This site asks a binder to satisfy both kinds of charge at once. Acidic and basic side chains lie close together, with small nonpolar patches between them, so a group that suits one spot may be repelled a few residues away. The target is YlxR domain-containing protein from Actinomycetota, possibly one domain of it, and its sequence is: MRTCIGCRERSAPAGLLRVVLRDGDVVPDPDAALPGRGAWLHPACLETAERRKAFTRALRTTQAPSTSALRAYTARMSISVAMDAQGPTATPRPRSGQTG
The binder is an antibody Fv, and the first template is: VH: EVQLQQSGPELVQPGASVKISCKTSGYTLTNKNLHWVKQSHGKSLEWIGGIHPGSGATSYKQSFKDKATLTVDKSSSTAYMELNSLTSEDSAVYYCATDSGYYWGQGTLVTVSA VL: DILLTQSPAILSVSPGERVSFSCRASQSVSVEFHWFQQRINGSPRLLIEYIKTSMSGIPSRFSGSGSGTDFTLTINSVESEDIADYYCQQQSGNVLTFGSGTKLEIK

In silico complex, binder last:
Amino acid sequence: MRTCIGCRERSAPAGLLRVVLRDGDVVPDPDAALPGRGAWLHPACLETAERRKAFTRALRTTQAPSTSALRAYTARMSISVAMDAQGPTATPRPRSGQTG
Amino acid sequence: EVQLQQSGPELVQPGASVKISCKTSGYTLTNKNLHWVKQSHGKSLEWIGGIHPGSGATSYKQSFKDKATLTVDKSSSTAYMELNSLTSEDSAVYYCATDSGYYWGQGTLVTVSA
Amino acid sequence: DILLTQSPAILSVSPGERVSFSCRASQSVSVEFHWFQQRINGSPRLLIEYIKTSMSGIPSRFSGSGSGTDFTLTINSVESEDIADYYCQQQSGNVLTFGSGTKLEIK
Repeated sequence: MRTCIGCRERSAPAGLLRVVLRDGDVVPDPDAALPGRGAWLHPACLETAERRKAFTRALRTTQAPSTSALRAYTARMSISVAMDAQGPTATPRPRSGQTG
Repeated sequence: EVQLQQSGPELVQPGASVKISCKTSGYTLTNKNLHWVKQSHGKSLEWIGGIHPGSGATSYKQSFKDKATLTVDKSSSTAYMELNSLTSEDSAVYYCATDSGYYWGQGTLVTVSA
Repeated sequence: DILLTQSPAILSVSPGERVSFSCRASQSVSVEFHWFQQRINGSPRLLIEYIKTSMSGIPSRFSGSGSGTDFTLTINSVESEDIADYYCQQQSGNVLTFGSGTKLEIK
């Protein structure tokens, strides 16, 4: 179990994307194979994590890191999932406030 | 440890079809695309297409749309590429690779000869 | 379709020299731009992802730069183990393009 840095909910690692800090950039690590300090988030929680400055805290940096690589990755993943899905799949969104 | 193990070399006649497998281990074929790449002897890398394992959705380079068919069997964690109507121009090494490009199969040599 | 043109096709340099590999896109591409190394008889190896981010275990002499349509891979002091083919690659949505490749030879 890991905690999403965006919504702060605990989730199985299969539903989360690992990210690492490299040279001031937040780099997606979808295979969880890169060494170093990482953080975990739902791809759909990217904007929430940015708004909460969660990357700075979780990756222990004093300067806000660039998220352009992560943003490009998640945008592509969101389009692929939406086009591929026969219904809700990657990020269920209950309206009763139980989404992370 | 993640491994992409491809099927062995194929020697086939022109006009035949061949189906190449890419079995993944230590890596769950779910929500990350898998890609196929062609490399003719002494030539550059050429993207053939990719597949999303969860839905089976595919994308292809235009020149391969009528040549290659990509599929996934999630229960066996195996991706497949079928090449049809083979000609000598299809003789190449074919690779599978993960979406990140970090993991590659060892390559499958296909030789098409009369 | 986006085309990636690498030039020159062959770079021939002496050990210790600085070398730069050029990759030019036919139209602007995103930060999903990567560099691969392929030694003889080997599978491609990811060197640099997202323009400038070196993969684990890649020597510090390798660096990447660029944006838009013009991208560069640099080796600041070439070693004999760097003999290989080098490819750029971009991704636009679910479509990938590899560059034409540049062969590095050591004199």

H: marks the heavy chain and L: the light chain; residues without a prefix belong to the target. Numbering simply runs along each chain. Each effect reported here is read from how a structure prediction model scores the interface, and the structures are computed too; nothing has been measured.

On the target, Asp23, Asp25, Asp31 and Asp84 supply negative charge, while Arg22 and Arg76 supply positive charge. Val27, Pro28, Ala33, Ala69 and Ala72 offer nonpolar surface.

Q: Three mutations enter the template: serine in place of H:Thr28 and phenylalanine in place of H:Asn33, both in CDR-H1, and arginine in place of L:Gln91 in CDR-L3. What happens to predicted binding?

A: Predicted binding is weaker, so the template stays. L:Gln91 rests against Arg76; L:Arg91 still does, but now sets positive charge beside positive charge, which may carry a cost. H:Phe33 only grazes Ser80, and position H:28 has no lasting contact before or after. The pose also shifts, bringing L:Met55 against Leu34, so no single mutation can be blamed.

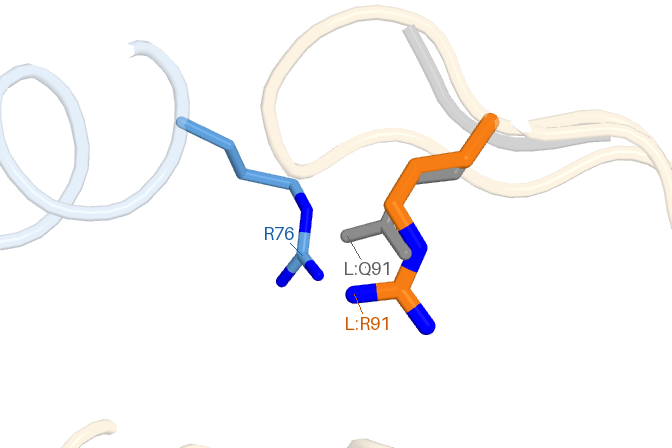
Arginine (orange) in place of L:Gln91 (gray), with the target's Arg76 in blue. Here and below, any dashes link polar atoms that lie close in one sampled model; some don't hold up in repeat predictions, and the text doesn't count them.

Q: Now the light chain alone changes: leucine in place of L:Glu32 (CDR-L1), tyrosine in place of L:Thr53 (CDR-L2), and again arginine in place of L:Gln91. Does the complex gain or lose?

A: The design is predicted to destabilize the complex, and the template is kept. L:Glu32 forms a salt bridge with Arg76; L:Leu32 can only lie against Ala72 and Tyr73. L:Tyr53 does well locally, adding a hydrogen bond to Asp25 and another to the backbone of Arg22. Losing the acid that answers Arg76 probably outweighs that, though the pose also shifts and H:Lys32 gives up its salt bridge with Asp31.

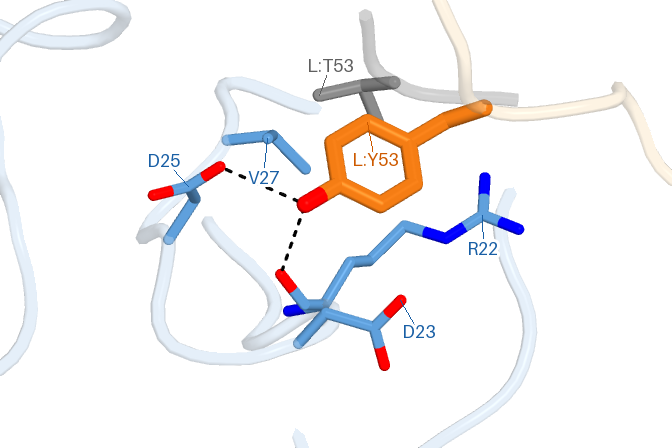
Tyrosine in place of L:Thr53, near Arg22, Asp23, Asp25 and Val27.

Q: What follows from asparagine in place of H:Ser55 (CDR-H2), phenylalanine in place of L:Tyr50 and aspartate in place of L:Thr53 (both CDR-L2)?

A: Predicted binding is far weaker, and the template does not change. The binder settles in a different pose. L:Tyr50 had covered Val27, Pro28 and Ala69, whereas L:Phe50 now meets Arg52. L:Asp53 pairs with Arg8 and Arg52 instead of resting on Arg22. The new acid's attraction to those arginines may favor the move, but the three mutations are not separated.

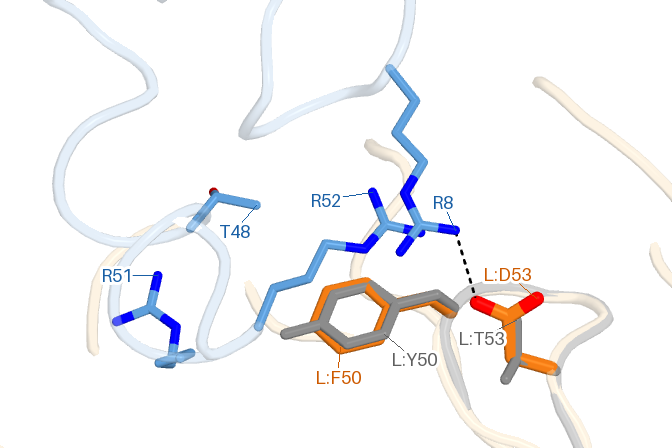
Phenylalanine in place of L:Tyr50 and aspartate in place of L:Thr53, with Arg8, Thr48, Arg51 and Arg52.

Q: Consider arginine in place of H:Asp99 (CDR-H3), valine in place of L:Glu32 and glycine in place of L:Ser54 (CDR-L2). How does the template respond?

A: This design is predicted to destabilize the complex severely, so it is set aside. The model finds no placement it trusts, which leaves only the old contacts to reason from. H:Asp99 and L:Glu32 both form salt bridges with Arg76. The mutations remove both acids and add a positive charge, a likely source of repulsion. L:Ser54 had also offered a backbone hydrogen bond to Arg22.

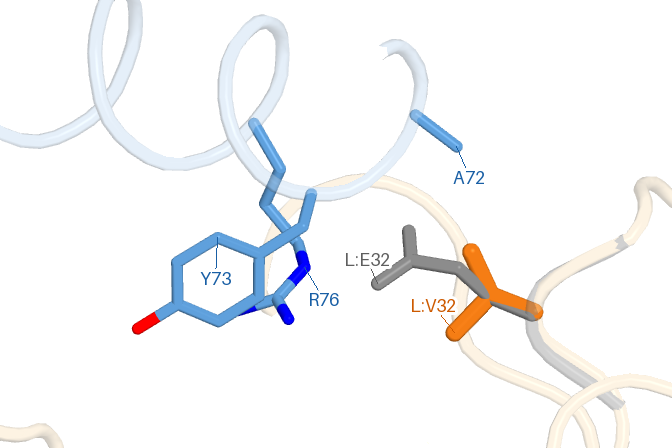
Valine in place of L:Glu32, near Ala72, Tyr73 and Arg76.

Q: Suppose the changes are smaller in character: serine in place of H:Thr98, threonine in place of H:Ser100 (both CDR-H3), and isoleucine in place of L:Ser54. What is the effect?

A: Predicted binding is essentially unchanged, and the template remains. H:Ser98 gains a hydrogen bond to Asp31 just as position H:100 loses one, its threonine resting on Pro30 instead. H:Asp99 adds a hydrogen bond to Tyr73, while L:Ile54 no longer holds Arg22. These gains and losses may roughly cancel.

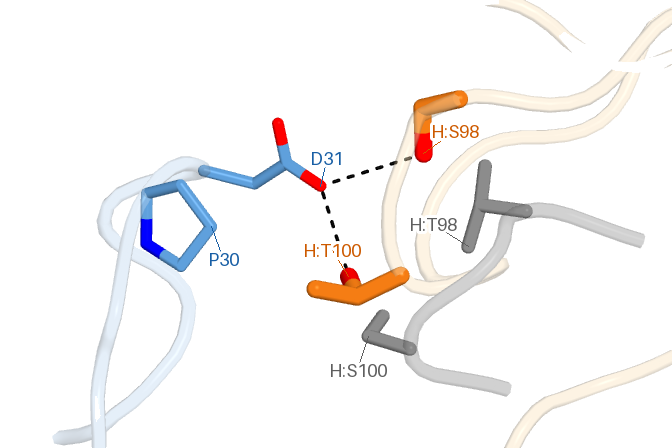
Serine in place of H:Thr98 and threonine in place of H:Ser100, beside Pro30 and Asp31.

Q: Next come lysine in place of H:Ser55, isoleucine in place of L:Lys52 (CDR-L2) and aspartate in place of L:Gln91. Is the complex better or worse off?

A: Much worse: predicted binding is far weaker, and the template stands. No reliable pose emerges. L:Lys52 makes a salt bridge with Asp25, and isoleucine has no charge with which to replace it, a plausible part of the loss. The shares of the other two mutations remain unknown.

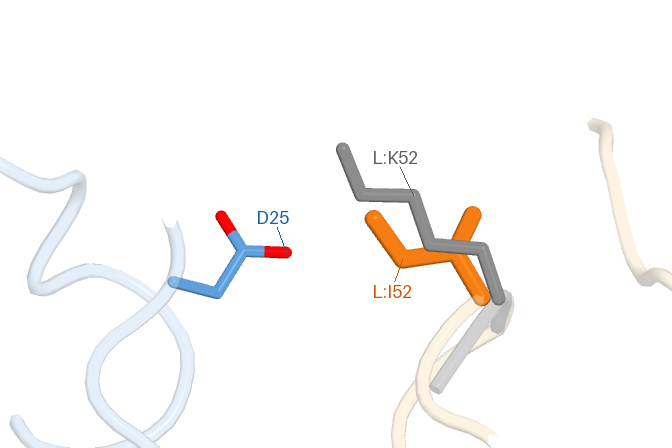
Isoleucine in place of L:Lys52, facing Asp25.

Q: Glycine in place of H:Ser55 is combined with two mutations already met, arginine in place of H:Asp99 and valine in place of L:Glu32. Does the new company change the result?

A: It does not; the design is predicted to destabilize the complex by a wide margin, and the template is retained. Again the pose cannot be trusted. H:Ser55 had no lasting contact to lose, while the other two mutations strip both acidic partners from Arg76. Charge repulsion at that arginine again seems a likely cause, although the pair is never split.

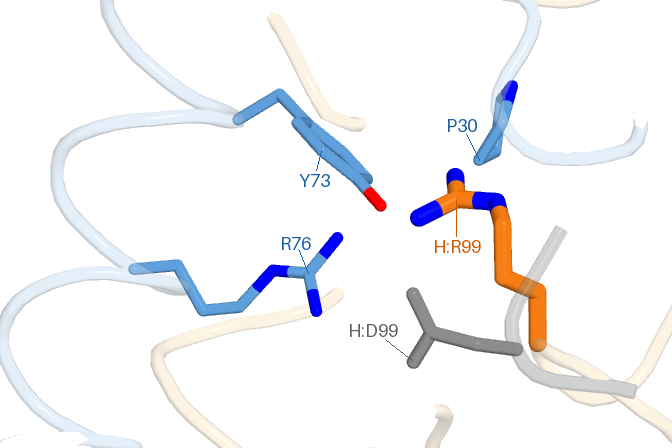
Arginine in place of H:Asp99, near Pro30, Tyr73 and Arg76.

Q: What if leucine replaces H:Ser55, serine replaces H:Tyr103 (CDR-H3), and arginine replaces L:Lys52?

A: Predicted binding is far weaker, and the template holds its place. L:Arg52 keeps the salt bridge with Asp25, as its positive charge would suggest. H:Tyr103, however, had lain against Asp31, and the small H:Ser103 reaches nothing steadily. H:Leu55 merely brushes Ser80 and Arg93. Lost aromatic surface may contribute, but the shifted pose also costs the backbone hydrogen bond from L:Ser54 to Arg22.

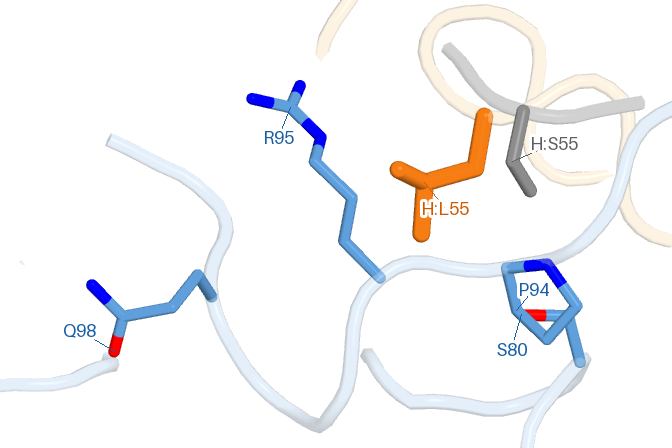
Leucine in place of H:Ser55, with Ser80, Pro94, Arg95 and Gln98.

Q: Valine in place of H:Thr98 now joins aspartate in place of L:Tyr50 and arginine in place of L:Ser54. What does the model expect?

A: It expects a large loss: the design is predicted to destabilize the complex, and the template is unchanged. There is no dependable pose to inspect. L:Tyr50 covers Val27, Pro28 and Ala69, a nonpolar patch where a charged aspartate is probably a poor substitute.

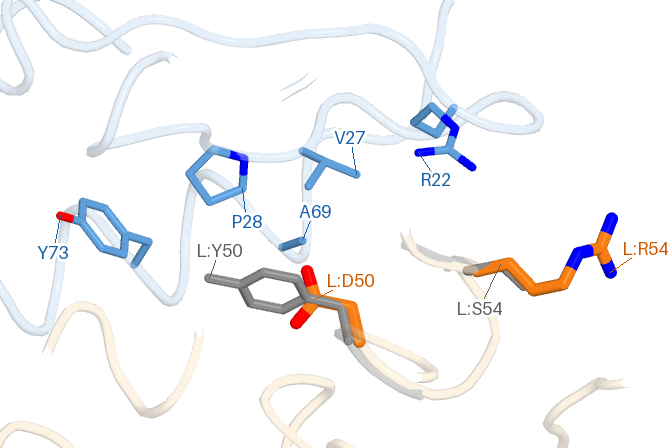
Aspartate in place of L:Tyr50 and arginine in place of L:Ser54, with Arg22, Val27, Pro28, Ala69 and Tyr73.

Q: Phenylalanine in place of H:Asn33 and arginine in place of L:Gln91 return, this time with histidine in place of L:Thr53. How does this combination fare?

A: Predicted binding is stronger, and this design becomes the new template, carrying all three mutations. L:Thr53 touched only Arg22; L:His53 also reaches Asp25 and Val27, with a hydrogen bond to Asp25. H:Phe33 now rests firmly on Ser80. L:Arg91 still sits near Arg76 despite the like charge, so that cost, if real, is bearable here. Histidine's polar, aromatic ring plausibly suits this mixed spot, but the gain belongs to the set.

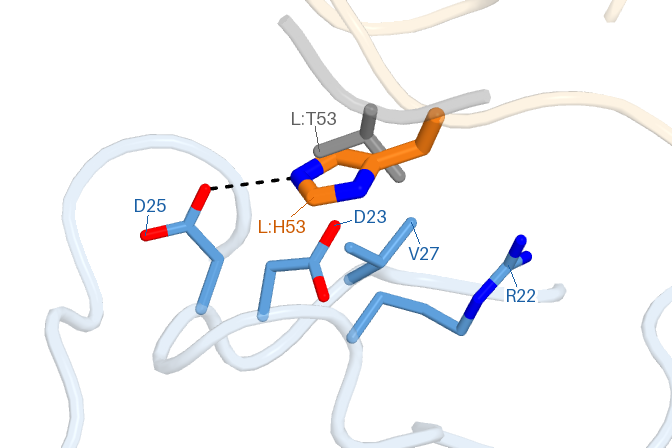
Histidine in place of L:Thr53, near Arg22, Asp23, Asp25 and Val27.

Q: Working from the new template, put tyrosine in place of H:Asp99, methionine in place of H:Tyr102 (CDR-H3), and aspartate in place of L:Arg91. Does an acid on the light chain make up for the one lost from the heavy chain?

A: Not in this combination: predicted binding is far weaker, and the template is kept. L:Asp91 does form a salt bridge with Arg76, and H:Tyr99 touches Pro30, Tyr73 and Arg76, with a hydrogen bond to the last. H:Met102 still covers Ala33. The contacts look respectable, so they do not explain the size of the loss; the pose shifts, and losing the charge at H:99 may matter.

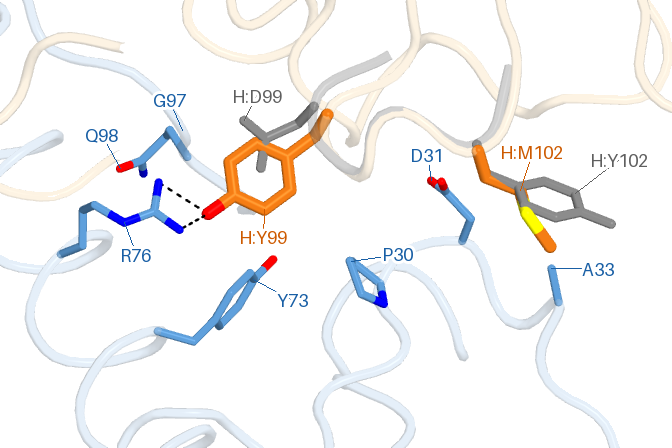
Tyrosine in place of H:Asp99 and methionine in place of H:Tyr102, among Pro30, Asp31, Ala33, Tyr73, Arg76, Gly97 and Gln98.

Q: Three light-chain mutations follow: leucine in place of L:Tyr50, glutamine in place of L:Gly93 and glutamate in place of L:Asn94 (the last two in CDR-L3). What is their joint effect?

A: They are predicted to destabilize the complex, and the template is not replaced. L:Leu50 keeps Val27 and Ala69 but gives up Pro28, perhaps because it is smaller than tyrosine and lacks the ring. L:Gln93 and L:Glu94 make only glancing contacts, much as their predecessors did.

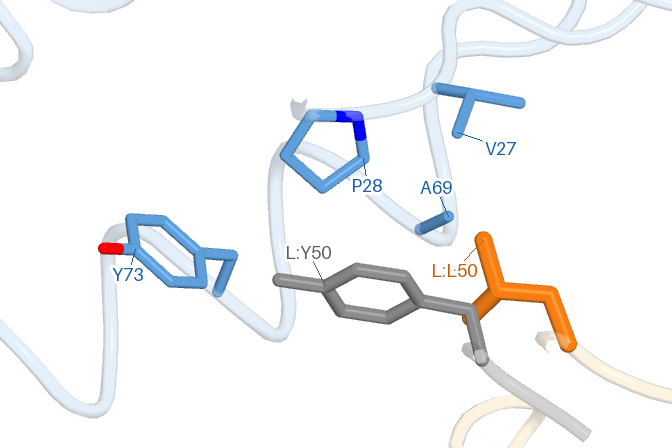
Leucine in place of L:Tyr50, near Val27, Pro28, Ala69 and Tyr73.

Q: How does the template take tryptophan in place of H:Tyr27 (CDR-H1), lysine in place of H:Asp99 and phenylalanine in place of L:Asn94?

A: Badly: predicted binding is far weaker, and the template survives intact. The model offers no trustworthy pose. H:Tyr27 had both packed against Asp31 and hydrogen-bonded to it. H:Lys99 swaps the salt bridge with Arg76 for a like charge, a probable source of repulsion, though the aromatic mutations are not tested apart from it.

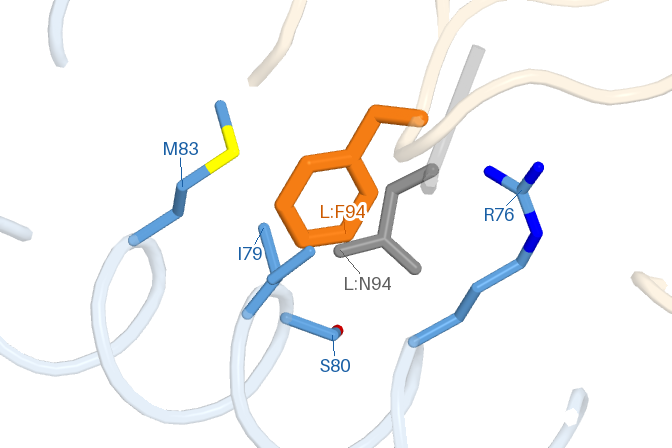
Phenylalanine in place of L:Asn94, near Arg76, Ile79, Ser80 and Met83.

Q: Glycine in place of H:Ser55, aspartate in place of H:Tyr102 and glutamine in place of L:Asn94 are made together. Which way does the balance tip?

A: Neither way clearly; predicted binding is about the same, and the template stays. L:Gln94 gains hydrogen bonds to Ser80 and to the backbone of Arg76, and H:Gly55 makes a backbone hydrogen bond to Asp84. Against this, H:Asp102 gives up Ala33 and brings a like charge near Asp31, while H:Tyr27 and H:Ser100 lose their hydrogen bonds to Asp31. The new polar contacts may offset those losses.

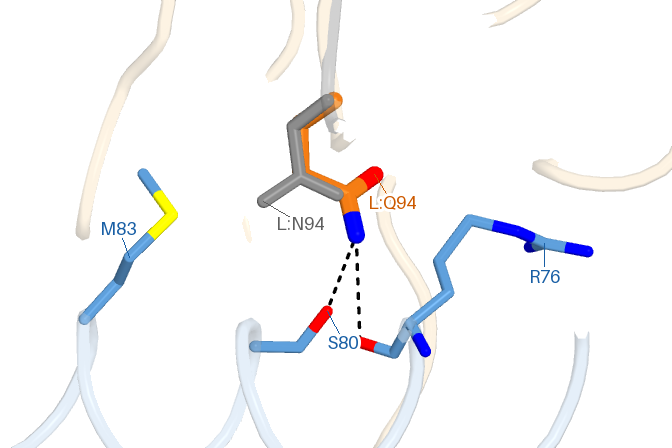
Glutamine in place of L:Asn94, near Arg76, Ser80 and Met83.

Q: Serine replaces H:Thr28, alanine replaces H:Thr30 (CDR-H1), and aspartate replaces H:Gly54 (CDR-H2). None of the three original residues holds a steady contact with the target. What becomes of predicted binding?

A: Together the mutations are predicted to stabilize the complex, and the design becomes the template. The contacts hardly say why: H:Ala30 just grazes Ala14, while H:Ser28 and H:Asp54 touch nothing steadily. The improvement has to be credited to the trio without a firm cause.

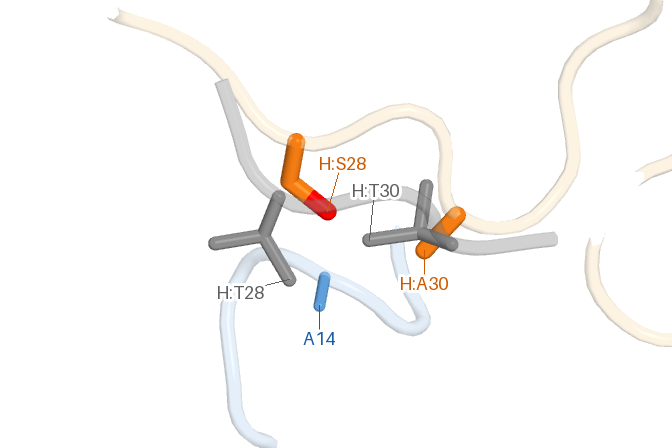
Serine in place of H:Thr28 and alanine in place of H:Thr30, near Ala14.

This last template is the best design overall, with predicted binding far stronger than at the start: VH: EVQLQQSGPELVQPGASVKISCKTSGYSLANKFLHWVKQSHGKSLEWIGGIHPDSGATSYKQSFKDKATLTVDKSSSTAYMELNSLTSEDSAVYYCATDSGYYWGQGTLVTVSA VL: DILLTQSPAILSVSPGERVSFSCRASQSVSVEFHWFQQRINGSPRLLIEYIKHSMSGIPSRFSGSGSGTDFTLTINSVESEDIADYYCQQRSGNVLTFGSGTKLEIK

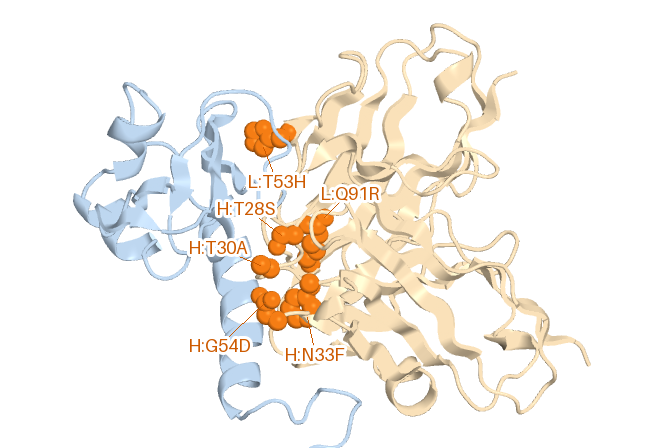
The whole final complex, target pale blue and binder pale orange, with side chains that differ from the start as orange spheres.

What does this target want from a binder? The predictions favor acids facing Arg76: H:Asp99 and L:Glu32 both pair with it, and every design that replaces either one is predicted to bind less well, though always alongside other mutations. They favor a positive charge at L:52 for Asp25; arginine keeps that bond, but its only design fares poorly in other company. H:Lys32 plays the same part for Asp31.

At L:50, tyrosine suits the patch of Val27, Pro28 and Ala69, and designs with phenylalanine, leucine or aspartate there are all predicted to fall short. At L:53, histidine sits in the best design, touching Arg22, Asp25 and Val27. H:Phe33 packs on Met77 and Ser80, and H:Tyr103 lies against Asp31. L:Ser54 holds Arg22 through its backbone, yet a design with isoleucine there is predicted to break even.

The clearest things to avoid, as far as grouped mutations can show, are a basic residue at H:99 and an uncharged, nonpolar one at L:32 or L:52. L:Arg91 is a caution against rigid rules: it sits beside Arg76 in the best design, tolerated there but not shown to help.